# Shaping a minibinder for a helix-turn-helix regulator

The surface the binder covers is a helical patch of aromatic and polar side chains, bordered by an arginine-rich stretch and an N-terminal tail. It belongs to our target, a helix-turn-helix transcriptional regulator from Mycobacteriales, or possibly one domain of it. All structures and binding effects described here come from computation, not from laboratory measurement.

The target sequence: MPAPSRSPVTPATREFGRRVAARRHELGLSQERASEIVGVHWTYLGQVERGRRNLSLHNILKIAQGLQIDAGELVSGLPVLAD

The starting minibinder, 94 residues long: SEEEERAAREKLRRVLEELFDRLFARYDESAFEITIVDERLRGGYIVTIITIDGERVRFFVPDDMSDEEAERLIERVLRRLERIAERYLRRQQQ

Structure prediction before any mutation:
């Protein structure tokens, strides 16, 4: 039986994740410490940073709040796939 | 030791990431949110997954678990989560 499909990484989720990782590094935080502050599991934050999660608005706001950055900075100008 | 703890944590990471990948390949993450808590014990991790409707799925991830045992664990946990997701999402459509 082949392995199940994985959620696709998109240009938007990849760039969002890069911005999250960049901000975490600016704060000098490990993924574990950042995840505690944000209120998500550290494995989830790791997947977010690698662009593998299509986050709810709620989780985007939690990450922005925990990393002390405006959510707009995380989402501004992110590409959308053409229909 | 630190090496042993790092290996155990890596195994937990692989299990949970695979579980997320499979679950959210089927269910919209924004519609079926989960919360994960882990607890370190001697010999492994106890993991509790709490679904948006408050259901709990608890399982143990041994430090020495083989890849085949991990696959069986993931399939078992996924089946439980899928049943919860189906019931919850059905209720949301009413």
């Amino acid at each position: 039986m082949p392995a199940p499909s994985r959620s696709p990484v998109t240009p938007a989720t990849r760039e969002f994740g890069r911005r999250v990782a960049a901000r975490r590094h600016e704060l000098g935080l490990s993924q574990e410490r950042a995840s505690e502050i944000v209120g998500v599991h550290w494995t989830y934050l790791g997947q977010v940073e690698r662009g593998r999660r299509n986050l709810s608005l709620h989780n985007i706001l939690k990450i922005a709040q925990g990393l002390q950055i405006d959510a707009g900075e995380l989402v501004s100008g992110l590409p959308v796939l053409a229909d | 030791s630190e090496e042993e703890e790092r290996a155990a944590r890596e195994k937990l990471r692989r299990v949970l990431e695979e579980l997320f990948d499979r679950l959210f390949a089927r269910y919209d993450e924004s519609a079926f949110e989960i919360t994960i808590v882990d607890e370190r014990l001697r010999g492994g991790y106890i993991v509790t997954i709490i679904t948006i409707d408050g259901e709990r799925v608890r399982f143990f991830v041994p430090d020495d678990m083989s890849d085949e045992e991990a696959e069986r664990l993931i399939e078992r946990v996924l089946r439980r989560l899928e049943r919860i997701a189906e019931r919850y999402l059905r209720r949301q459509q009413q």

The binder's first helix lies across target W42, T43, Y44 and Q47, and reaches target R6, R50, R52 and R53. A binder loop sits by target Y44, R53 and S56, and its first strand passes target H41. Mutations always refer to the binder, and each round is compared with the running best.

## The outer strand, loops and helix surface

What happens if we shorten a loop residue and two strand residues with E33D/I36V/D38S? Predicted affinity rises, and this becomes the running best. In the loop, D33 hydrogen-bonds to target N59 where E33 reached S56, and binder S30 also leaves target S56. On the strand, V36 rests against target H41 as I36 did, while S38 keeps the hydrogen bond to H41 and gives up the one to W42. Shorter side chains may fit this edge better, but no single mutation can be credited.

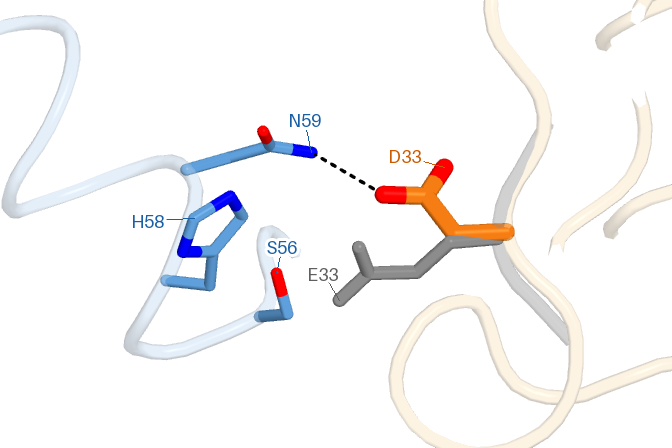
E33D beside target S56, H58 and N59, with the old side chain in gray, the new one in orange and target residues in blue. In every panel, a dashed line is a polar contact in that particular model; the text goes by what most predictions agree on, which may be fewer bonds.

Does R42P, in a binder loop, make a difference? It is predicted to be neutral, so the running best stands. Neither arginine nor proline makes lasting contact with the target. Proline restricts the backbone, and this loop apparently accommodates it.

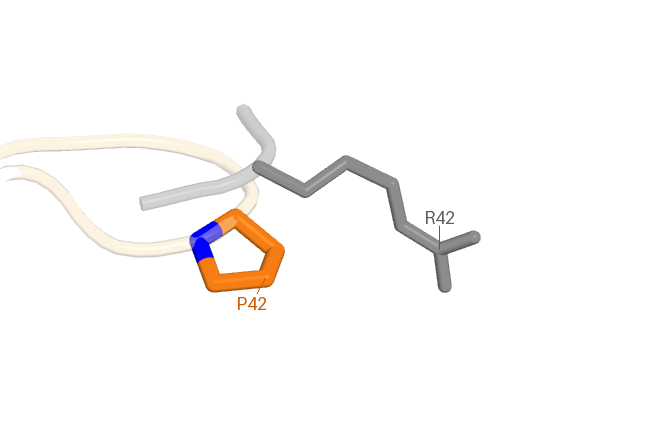
R42P, with no target residue near enough to be drawn.

And what about R14I, on the first helix? The calculation favors it, and we carry it forward. Neither side chain engages the target steadily, so contacts do not explain the gain. Removing a positive charge might help near an arginine-rich surface, but that is conjecture.

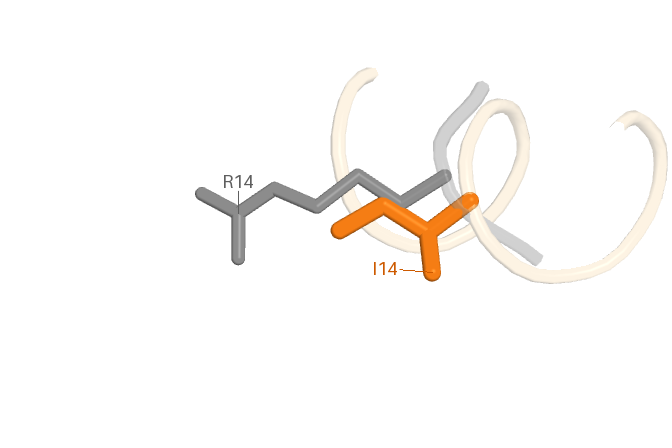
R14I, with no target residue within drawing range.

## The first helix and the neighboring strand

How does the helix respond to L12F/E17L/F20H? The combination is predicted to be strongly deleterious and is dropped. The binder can no longer be placed with confidence, so only the old contacts can guide us. L12 grazed target H41 and W42, E17 engaged target Q47 and formed a salt bridge with R50, and F20 lay against target T43, Y44 and Q47. Crowding, lost charge and a more polar ring could each contribute.

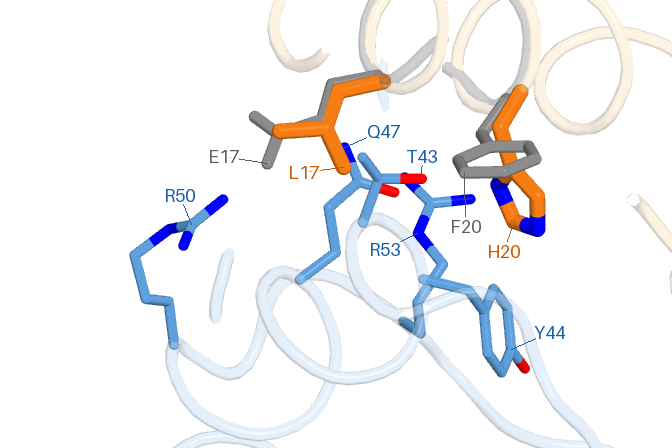
F20H and E17L laid onto the earlier design's pose, near target T43, Y44, Q47, R50 and R53.

Suppose we try L16Q/E17H/F20I on the same helix? Predicted affinity falls, and we keep the running best. The binder now adopts a different pose. L16 had covered target H41 and T43, whereas Q16 only brushes target A3. H17 leaves target Q47 and R50 for the N54 backbone and S56, and I20 lies against A3 and S5 in the target's tail. These new contacts seem a poor trade for the helical patch.

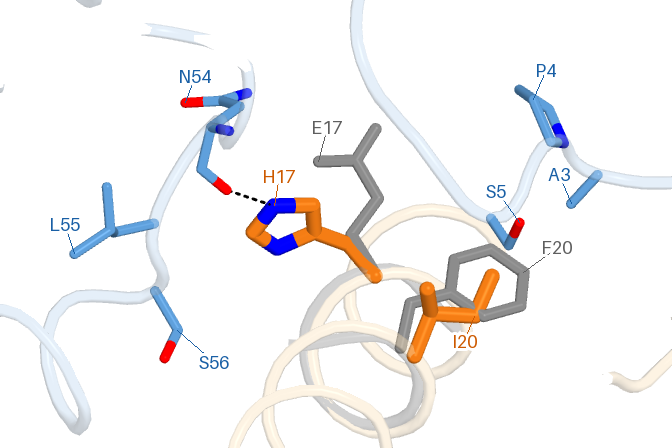
F20I and E17H with the old binder laid onto the new pose, near target A3, P4, S5, N54, L55 and S56.

What does one more carbon do on the strand, in V36L? It is disfavored by the calculation, and valine stays. Leucine still meets target H41, but binder L16 loses its own contact with that histidine. Valine branches close to the backbone, which suits a strand, while leucine's longer reach may disturb how its neighbors settle around the ring.

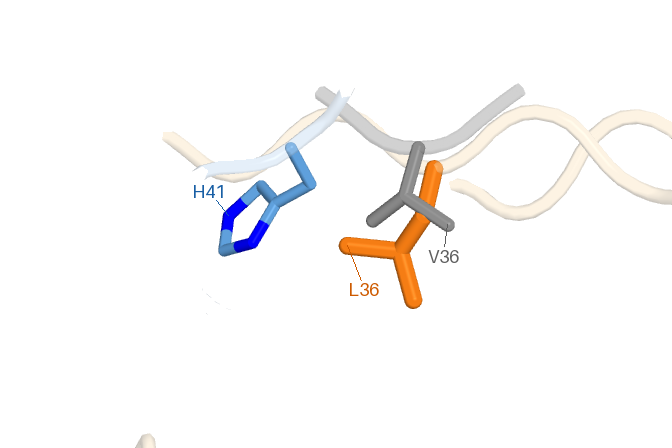
V36L next to target H41.

Where does D21Q/A25M/V37H take us? Predicted affinity falls sharply, and the set is discarded. D21 formed salt bridges with target R6, R52 and R53 and a hydrogen bond to Q47, but Q21 is left just skimming R6. M25 leans on target R6 where A25 met S5, and position 37 remains marginal to target H41. Binder L16, E17 and E18 also lose contacts. The missing charge is a plausible cause, though this round cannot isolate it.

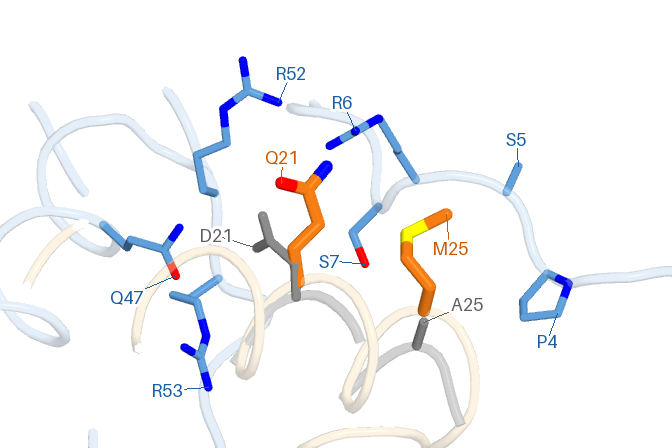
D21Q and A25M among target P4, S5, R6, S7, Q47, R52 and R53.

## The acidic residues facing the target's arginines

What does the binder's loop make of E29S? The calculation strongly disfavors it, so glutamate is retained. E29 lay against target Y44 and R53, hydrogen-bonding to the tyrosine and pairing with the arginine's charge. With serine, no reliable placement of the binder emerges. Being short and neutral, serine probably supplies neither the reach nor the charge that this spot needs.

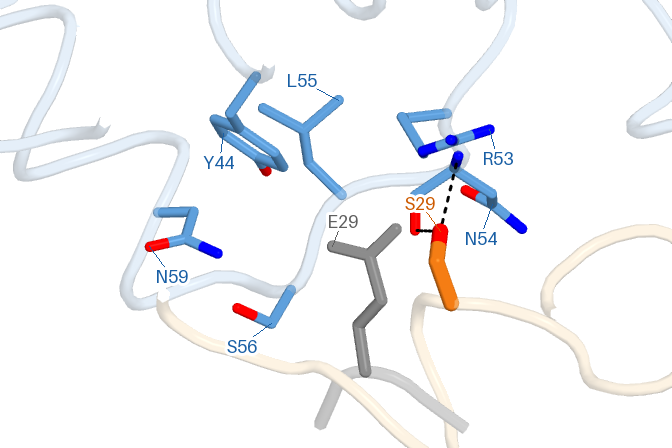
E29S near target Y44, R53, N54, L55, S56 and N59.

Next, what if we trim a helix side chain with E17A? This is predicted to be highly deleterious, and it is not kept. E17 rested on target Q47, made a backbone hydrogen bond to it and formed a salt bridge with R50. Alanine has only a faint contact with Q47. Binder E29 gains a hydrogen bond to the target's N54 backbone, and binder D33 gains one to target S56, but these apparently do not compensate.

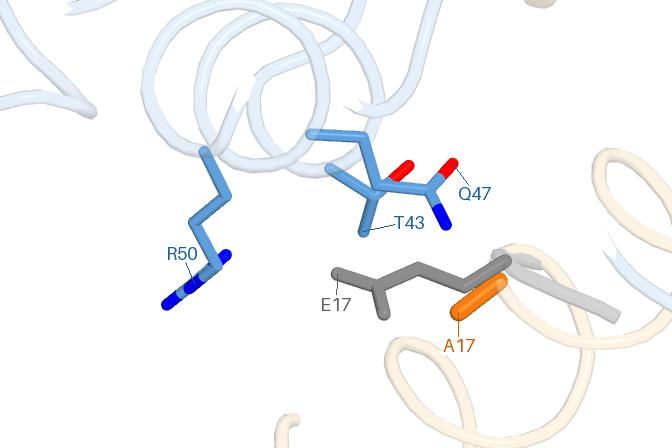
E17A opposite target T43, Q47 and R50.

How does a hydrophobic substitution fare, in D21L? Predicted affinity drops, leaving the running best in place. The pose shifts, and leucine settles against target P8, without aspartate's links to target R6, Q47, R52 and R53. Binder L16 loses target H41, E17 its backbone bond to target Q47, and E18 its salt bridge with target R6. A nonpolar side chain seems ill suited to this cluster of positive charge.

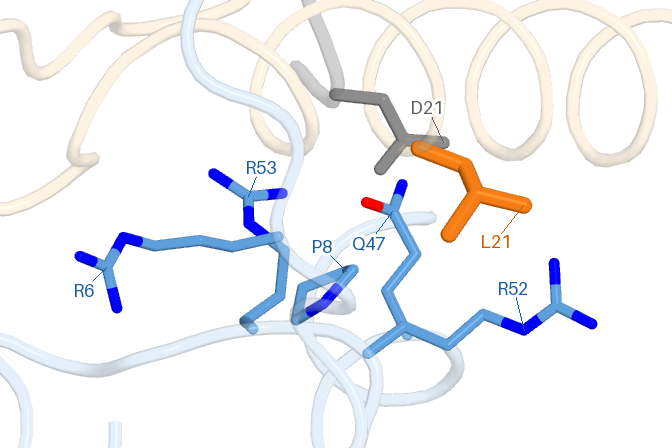
D21L with target R6, P8, Q47, R52 and R53.

What if we exchange an acid for its amide, with E17Q? It is heavily disfavored by the calculation and is set aside. The binder's position becomes too uncertain to read new contacts. Glutamine has nearly the shape of glutamate and can still hydrogen-bond, but it cannot form the salt bridge with target R50. Together with E17A, this suggests that position 17 needs the charge itself.

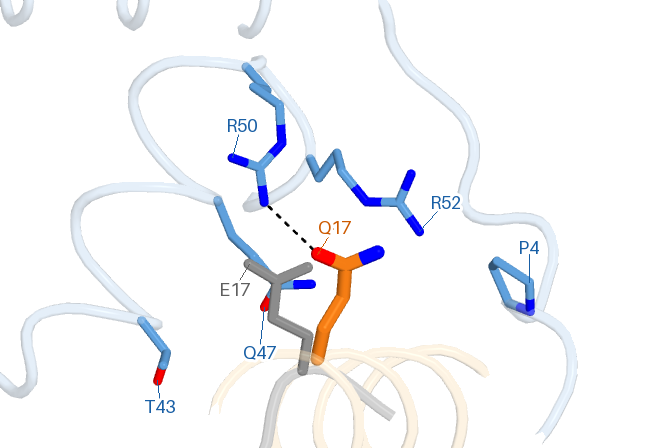
E17Q near target P4, T43, Q47, R50 and R52.

## The center of the interface and its rim

What comes of adding a hydroxyl group with F20Y? The mutation is predicted to be beneficial, and it joins the running best. Tyrosine keeps the ring against target T43, Y44 and Q47 and adds a hydrogen bond to T43. Meanwhile binder E17 loses its backbone bond to target Q47, E18 its salt bridge with target R6, and E29 its close packing with target Y44, although that hydrogen bond survives. A polar group on an already well-seated ring may outweigh those losses.

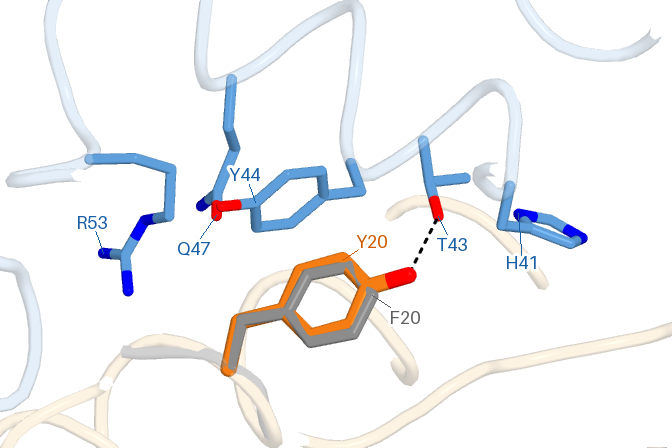
F20Y among target H41, T43, Y44, Q47 and R53.

How do nonpolar side chains do at the rim, in R9M/F24M/E29L? Predicted affinity falls steeply, and none is adopted. There is no trustworthy pose for this variant. Before, R9 paired with target E32 and lay on W42, F24 covered target R53, and E29 bonded to target Y44 and R53. The result agrees with E29S, but we cannot divide the cost among the mutations.

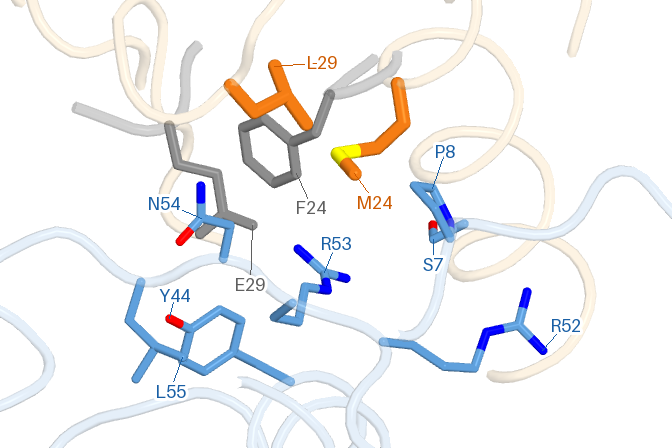
E29L and F24M near target S7, P8, Y44, R52, R53, N54 and L55.

What does the similarly sized asparagine do, in D21N? It is predicted to be deleterious, so aspartate remains. Asparagine is well connected, hydrogen-bonding to the target's S5 backbone and to S7, Q47 and R53. However, it lacks the salt bridges that D21 makes with target R52 and R53. Neutral hydrogen bonds appear not to replace charge pairing here, which fits the leucine and glutamine variants too.

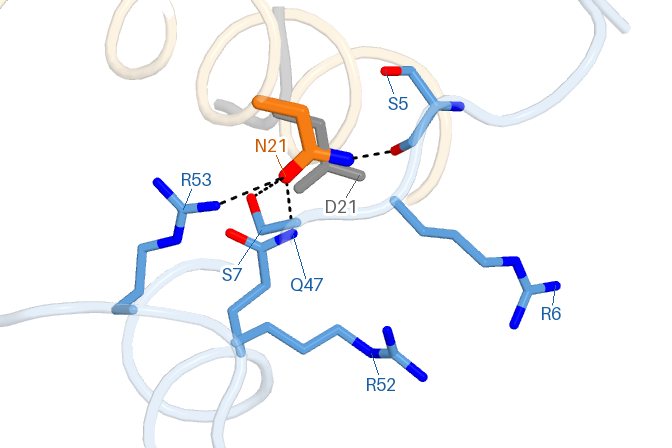
D21N with target S5, R6, S7, Q47, R52 and R53.

And L16Q, this time by itself? The calculation disfavors it by a wide margin, and leucine is kept. L16 nestles against target H41 and T43, whereas the glutamine variant cannot be positioned with any certainty. A polar amide probably pays a price for leaving water to enter this spot. That fits the earlier variant containing L16Q, in which the residue had moved away from the patch.

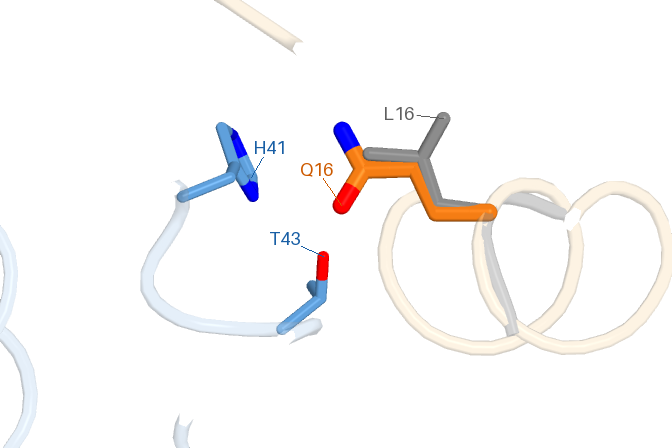
L16Q laid onto the earlier design's pose, beside target H41 and T43.

Does V37I, on the strand, change anything? Predicted affinity stays about level, and the running best is unchanged. Both side chains make only glancing contact with target H41, so the extra carbon seems to have little to act on.

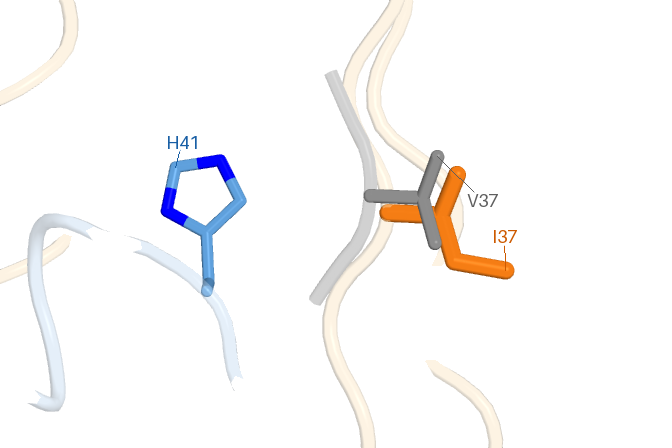
V37I near target H41.

What follows from two charge reversals and a glycine, in E17R/E29K/V36G? Predicted affinity falls a long way, and the variant is dropped. Its placement on the target is unresolved. E17 and E29 had paired with target R50 and R53, which would be expected to repel arginine and lysine. Glycine also removes the side chain that met target H41 and may loosen the strand. Any or all of these could be responsible.

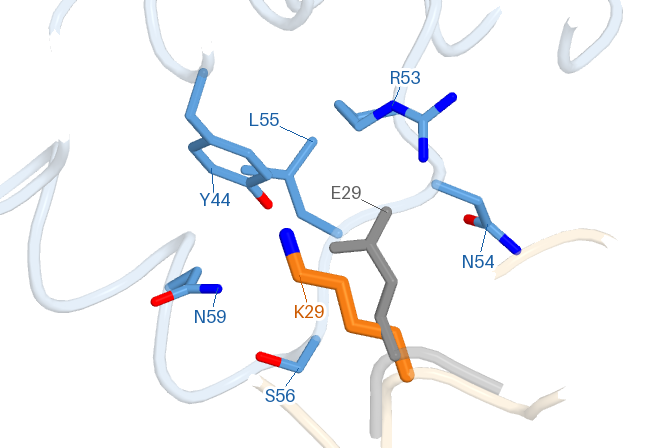
E29K laid onto the earlier design's pose, near target Y44, R53, N54, L55, S56 and N59.

## What this target wants from a binder

The best design overall carries R14I/F20Y/E33D/I36V/D38S. The calculation favors it strongly over the start, and its interface is predicted with confidence.

Its sequence: SEEEERAAREKLRIVLEELYDRLFARYDESAFDITVVSERLRGGYIVTIITIDGERVRFFVPDDMSDEEAERLIERVLRRLERIAERYLRRQQQ

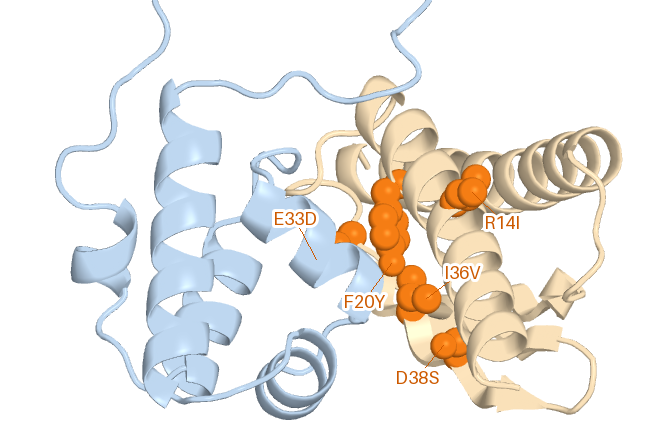
The whole final complex, with the target in pale blue, the binder in pale orange and the side chains that differ from the start as orange spheres.

The predictions favor a small hydrophobic center supported by negative charges. At the center, the binder needs a nonpolar side chain such as L16 against target H41 and T43, and an aromatic ring at position 20 over target T43, Y44 and Q47, with tyrosine preferred to phenylalanine. Around it, binder E17 pairs with target R50, D21 with target R52 and R53, and E29 with target R53 while also bonding to Y44.

At the edge, the calculation favors binder D33, V36 and S38 as a group, facing target N59 and H41. It also prefers isoleucine to arginine at binder position 14, for reasons the contacts leave open. Binder R9 and R13 lie on target W42, and F24 on target R53, but none was changed alone. Binder positions 37 and 42 tolerate isoleucine and proline, respectively.

The predictions argue against glutamine at binder position 16, leucine at 36 and, most consistently, any loss of negative charge at 17, 21 or 29. At 17 and 21, even an amide of nearly the same shape is predicted to weaken binding.